Engineer: The binder covers a surface of short helices, loops and strands on a Streptomyces DUF2690 domain-containing protein.

The target sequence is MHGCTGPGCDGLAPGALGCDRADAVVTLAEHRTEEGRRVQVRYGRDCRALWARASGLRAGDRFALRLPGAPARTAGPVGEEEAAGYLATLMTGVSGPDAAAGATACLLPVHGPEECAPVR

The starting 67-residue minibinder is QNFRYMIDYLRREYRELVRRGKLSPEQKRLYRRLIEEYEETGKIDFADLREYLRSLGGQLQYSRNYQ

This is the structural model for those sequences.
């Protein structure tokens, strides 16, 4: 079950709308830093939407989904309690999985350079 | 079919927002309406869900994913 599709998912949370169920979600790209931060591009097949997912963050970190032609979806800064958990940006709806080409999920640490996972 | 995954997610997010003091009485009412409907019917009214989520606009920084 899912609560939105395509453009109807824009700016809404993936978990709240059932887009991130294990049987409905695909990870299209991933990056892990030496310090244990992780960021992914996620695609919900039922919802036809993209978001970034991150874990291993530190307090103050941000992360983002970027897709050419769409608003960036940025999450954070995260607090200490949230930092070690699994976090997601809000969604960008797309027409289908081919529209994920060029999508990038980026870690924006409070200290240090941005590191990104582009979809190939 | 089974809305439990979505309700469990909404409950976790709500607890975090309450703990941070980020919710108005109106936002709490919108949340309670969703939860009461689910507890009574086993279903989520998606129009009400979208209304609640939009009310959280600038306060909702990210969503937690558990797998």
């Amino acid at each position: 079950m899912h609560g939105c599709t395509g453009p109807g998912c824009d700016g809404l949370a993936p978990g709240a709308l059932g887009c991130d169920r294990a049987d409905a979600v695909v990870t299209l790209a991933e990056h892990r830093t030496e310090e244990g931060r992780r960021v992914q591009v996620r695609y919900g097949r039922d919802c036809r939407a993209l978001w970034a997912r991150a874990s291993g963050l530190r307090a103050g970190d941000r992360f983002a989904l970027r897709l050419p032609g769409a608003p960036a979806r940025t999450a954070g800064p995260v607090g200490e309690e949230e930092a070690a958990g699994y976090l997601a940006t809000l969604m960008t709806g797309v027409s289908g999985p081919d529209a994920a080409a060029g999508a990038t999920a980026c870690l924006l640490p409070v200290h240090g350079p941005e590191e990104c996972a582009p979809v190939r | 079919q089974n809305f439990r995954y979505m309700i469990d997610y909404l409950r976790r997010e709500y607890r975090e927002l309450v703990r941070r003091g980020k919710l108005s009485p109106e936002q709490k009412r919108l949340y309670r309406r969703l939860i009461e409907e689910y507890e009574e019917t086993g279903k989520i009214d998606f129009a009400d869900l979208r209304e609640y989520l939009r009310s959280l606009g600038g306060q909702l920084q990210y969503s937690r994913n558990y797998q």

How do they meet?

Analyst: The binder's first and third helices lie against the target's N-terminal region, including L12, A16 and L17, while its tail reaches target Y86 and L87. All structures and binding outcomes here are computed, not measured.

Engineer: What do L10F, E16Q and L49D do to the interaction?

Analyst: They are predicted to loosen it, leaving no reliable pose. Binder L49 rested against target L17, so a charge beside that hydrocarbon may be costly, though the other mutations could contribute.

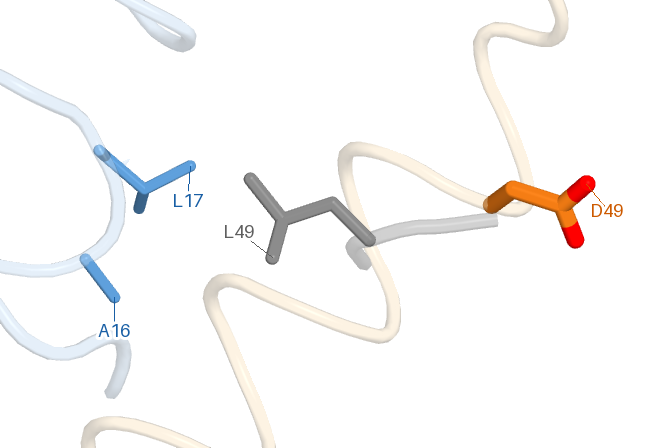
L49D overlaid on the earlier pose near target A16 and L17, with the old side chain gray, the new orange and target residues blue. Each close-up shows one of several predicted models, with close polar atoms joined by dashes; only those that persist from model to model count as bonds in the text.

Engineer: Is binding gained or reduced with L49Y and Y62A?

Analyst: Reduced, in the prediction, and the binder's placement is uncertain. Tyrosine may crowd target L17, while alanine removes the ring that met target L87.

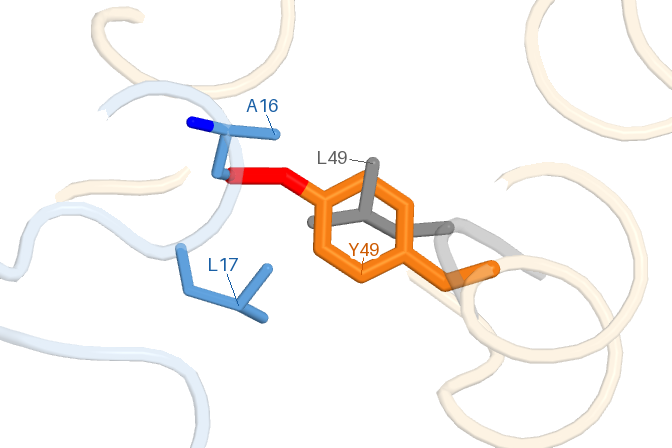
L49Y beside target A16 and L17.

Engineer: Do M6L and Y62R help or damage the interface?

Analyst: Binding likely suffers. Binder M6 and Y62 touched target L17 and L87, respectively. Without a dependable pose, neither mutation can be singled out.

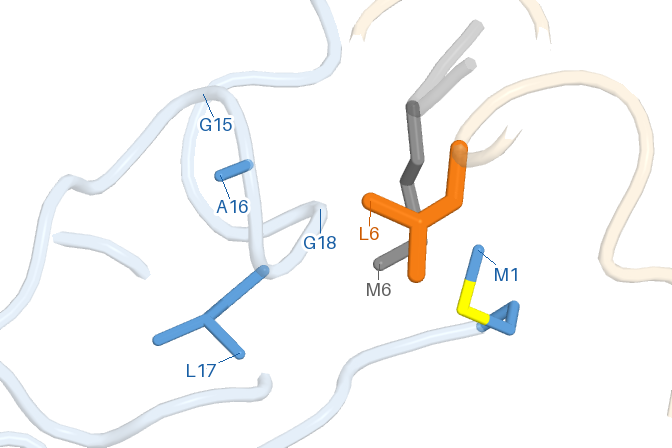
M6L among target M1, A16, L17 and G18.

Engineer: In what direction, if any, would M6I and L49V move binding?

Analyst: Sharply upward, as modelled, and both carry forward. Binder I6 meets target A16 and G18 instead of L17, while binder V49 keeps that leucine and adds target A16. Binder F46, L53 and R54 also gain contacts, suggesting that compact, beta-branched side chains let the helices settle closer.

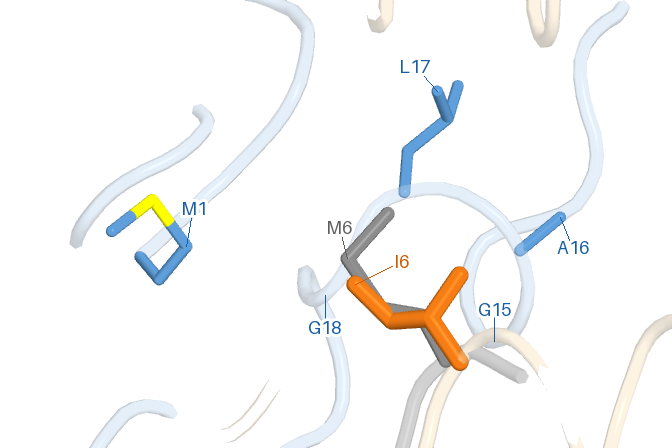
M6I near target A16, L17 and G18.

Engineer: Any binding benefit from R54E and N65D?

Analyst: None; they are a predicted liability. Binder position 54 loses target L12 and a hydrogen bond to the target's G8 backbone. Binder D65 forms a salt bridge with target R53, but repulsion from nearby target D20 may offset it.

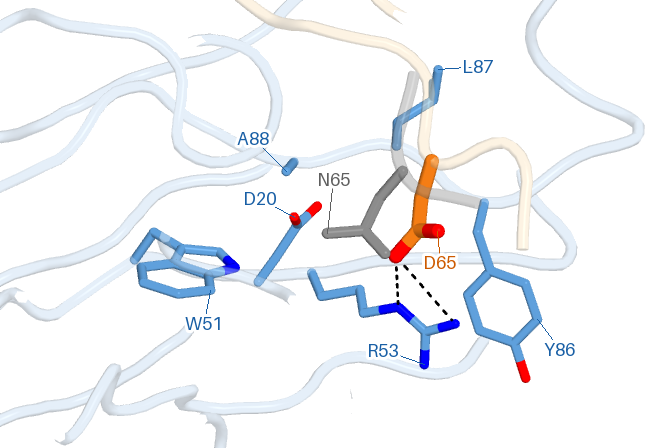
N65D near target D20, R53 and Y86.

Engineer: Are I6M, D48E and V49L an upgrade over the best design so far?

Analyst: No, a large predicted downgrade. Restoring methionine and leucine accompanies loss of the contacts that binder F46, L53 and R54 had gained. Position 48 has no stable contact either way, so the reversions are the likelier cause.

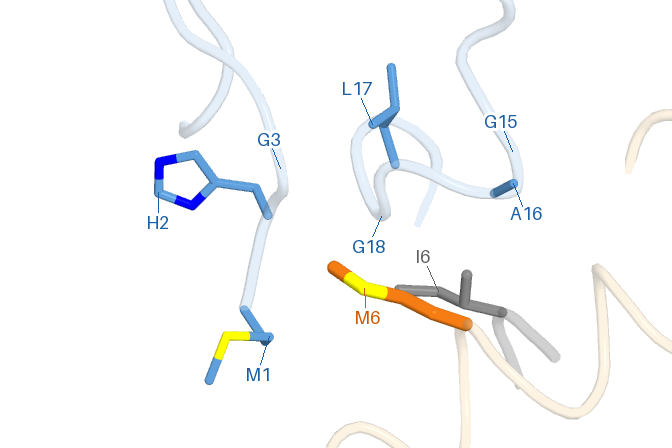
I6M among target M1, A16, L17 and G18.

Engineer: What does L53K do to the interaction?

Analyst: It loosens the modelled interaction. Leucine spanned target L12, A16 and L17, whereas lysine keeps only A16, and binder V49 loses target L17 too. A charged side chain seems poorly suited to this hydrophobic patch.

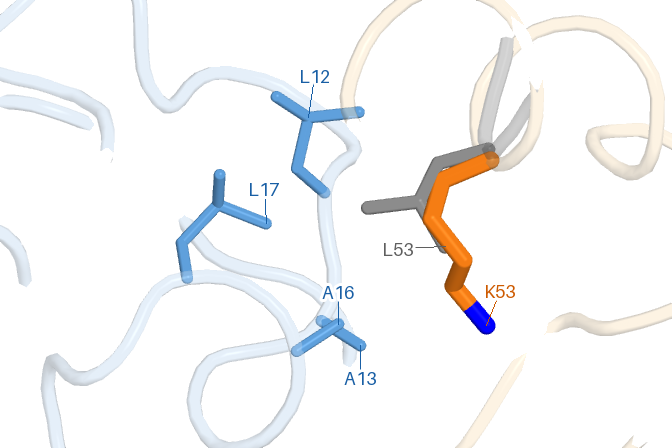
L53K beside target L12, A16 and L17.

Engineer: Is binding gained or reduced with F3V and Y9F?

Analyst: Gained, by prediction, so both stay. Binder V3 still touches target M1, and binder F9 adds target A13 to G15 and A16. Dropping the hydroxyl may suit that nonpolar surface, though either mutation could be responsible.

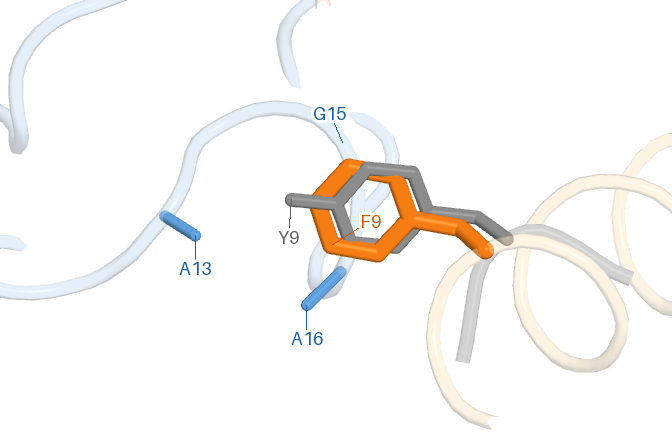
Y9F against target A13, G15 and A16.

Engineer: Does N65S help or damage the interface?

Analyst: It likely benefits binding, and is kept. Serine gives up a hydrogen bond to target D20 but retains one to target R53, plus backbone pairing with target Y86, against which it now also rests. Its smaller size may fit better.

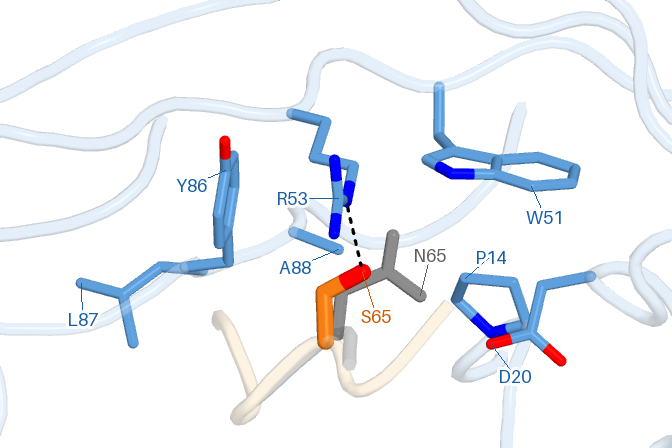
N65S among target D20, R53, Y86 and L87.

Engineer: Which way, if any, would L60I and Y62R move binding?

Analyst: Steeply downward, in the prediction. Binder Y62 lay against target A75, G76, V78 and L87 and hydrogen-bonded to target E82; arginine only grazes that area. Binder I60 gains target A13, but binder S63 and S65 lose hydrogen bonds. The ring plausibly anchored the tail.

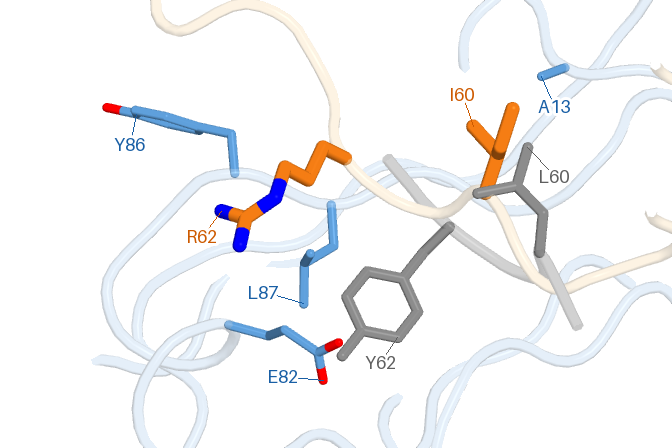
Y62R and L60I, with the old binder overlaid on the new pose, near target A13, E82, Y86 and L87.

Engineer: Any binding benefit from R50F and L53K?

Analyst: None; they are a major predicted liability, with no trustworthy pose. L53K already hurt alone, and phenylalanine cannot reproduce binder R50's hydrogen bond to the target's G3 backbone, which may compound the damage.

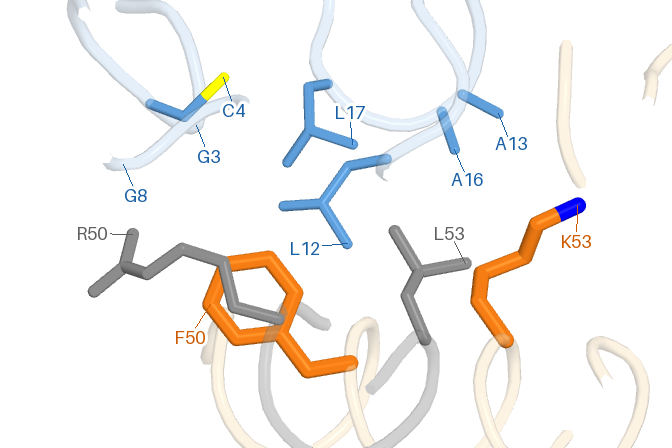
R50F and L53K near target G3, L12, A16 and L17.

Engineer: Is the candidate with F9L, F46M and Q61R an upgrade?

Analyst: No, a computed downgrade. Binder position 9 loses target A13 and A16, position 46 loses target H2, and position 61 stays peripheral. Broad aromatic rings may cover this surface better.

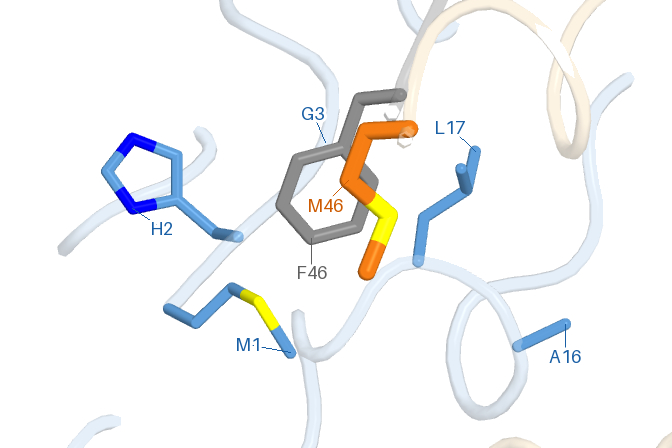
F46M beside target M1, H2, G3 and L17.

Engineer: What does Q67N do to the interaction?

Analyst: Nothing notable is predicted, so it is not adopted. The shorter amide trades a hydrogen bond to the target's A22 backbone for one at D20, while its own backbone still bonds to target R42 and R53.

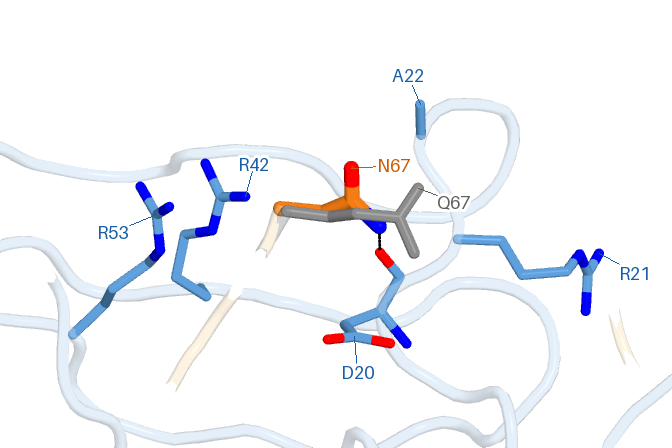
Q67N near target D20, A22, R42 and R53.

Engineer: Is binding gained or reduced with I6M, F9Y and S65F?

Analyst: Reduced, as modelled. Binder positions 6 and 9 keep their partners, but M6 picks up target L17 as binder F46 loses it. Binder F65 loses target R53, Y86 and L87, perhaps through excess bulk. The blame may be shared.

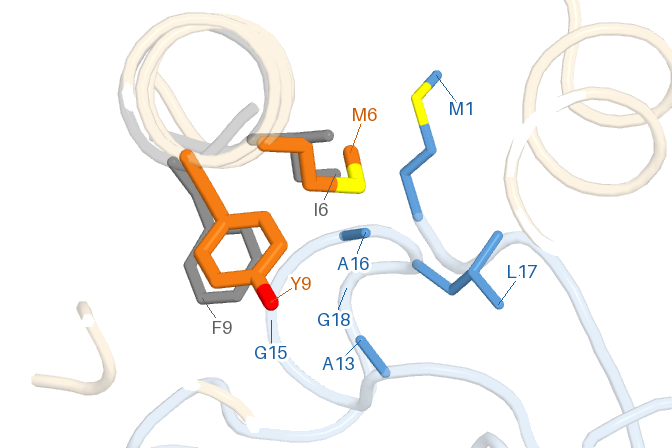
I6M and F9Y near target A13, A16, L17 and G18.

Engineer: Does N2D help or damage the interface?

Analyst: Neither; binding likely holds, and the mutation is left out. Aspartate loses asparagine's contacts with target M1 and R21, suggesting they contribute little here.

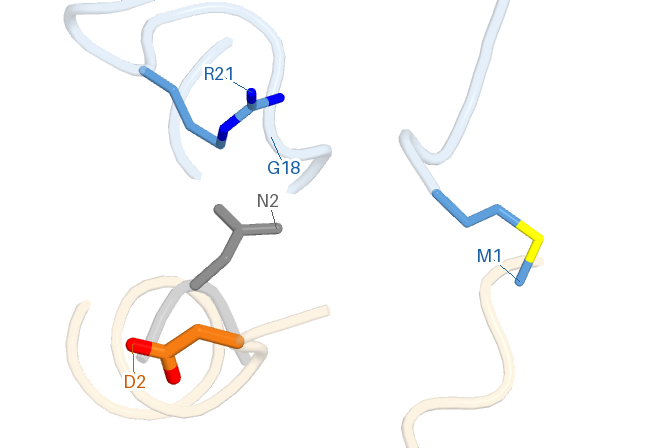
N2D near target M1, G18 and R21.

Engineer: Which way, if any, would N2D, E13M and Q67N move binding?

Analyst: Upward, by prediction, and all are retained. Binder D2 now keeps the hydrogen bond to target M1 and forms a salt bridge with target R21. Binder N67 again bonds to target D20, while binder M13 merely brushes target A13. N2D and Q67N were each neutral alone, so E13M or the combination may matter; the contacts do not settle which.

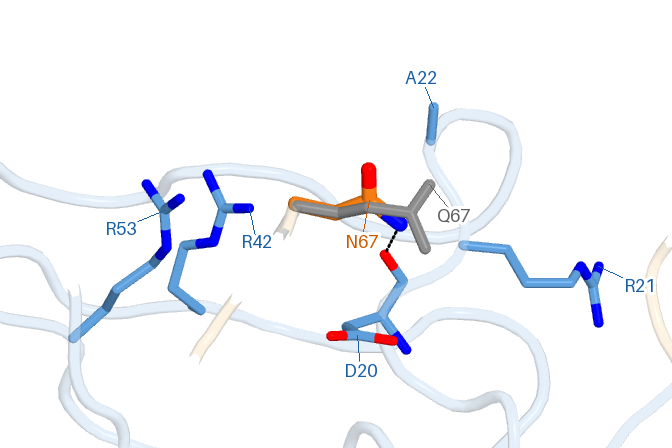
Q67N beside target D20, R21, R42 and R53.

Engineer: Any binding benefit from L53W and N67Y?

Analyst: None; the predicted loss is large. Binder W53 gains target A13 but loses L17, and binder Y67 loses hydrogen bonds to target D20 and R53. Both rings may be too bulky for their sites.

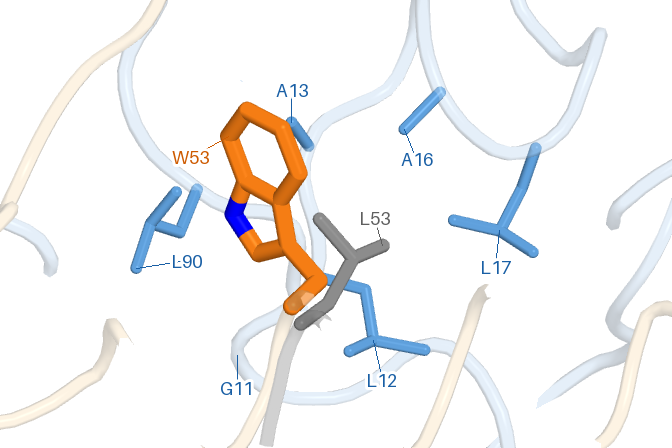
L53W among target L12, A13, A16 and L17.

Engineer: Which design comes out best overall?

Analyst: The one carrying N2D, F3V, M6I, Y9F, E13M, L49V, N65S and Q67N. It is predicted to bind far better than the start, with a confidently modelled interface.

Its sequence is QDVRYIIDFLRRMYRELVRRGKLSPEQKRLYRRLIEEYEETGKIDFADVREYLRSLGGQLQYSRSYN

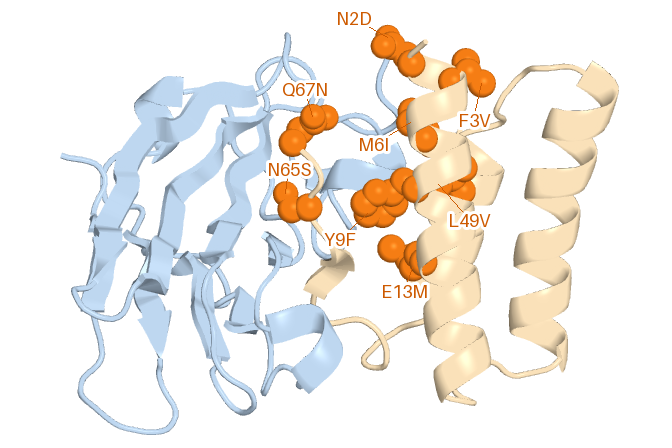
The final complex, with the target pale blue, the binder pale orange and side chains that differ from the start as orange spheres.

Engineer: What does this target want from a binder?

Analyst: Around target L12 through G18, the predictions favor closely fitted hydrophobic groups: compact binder I6 and V49, aromatic F9 and F46, and leucine at 53. Binder R50 and R54 add hydrogen bonds to the target backbone.

In the binder's tail, they favor tyrosine at 62 against target V78, E82 and L87, backbone pairing from S63 and a small, polar S65, and an amide at 67. Binder D2, R19 and R20 supply salt bridges to target R21, E81 and E82, respectively.

They argue against lysine at binder position 53. Less certainly, since the mutations came in groups, they disfavor charge or bulk at 49, acids at 54 and 65, large rings at 53, 65 and 67, and losing the rings at 9, 46 and 62.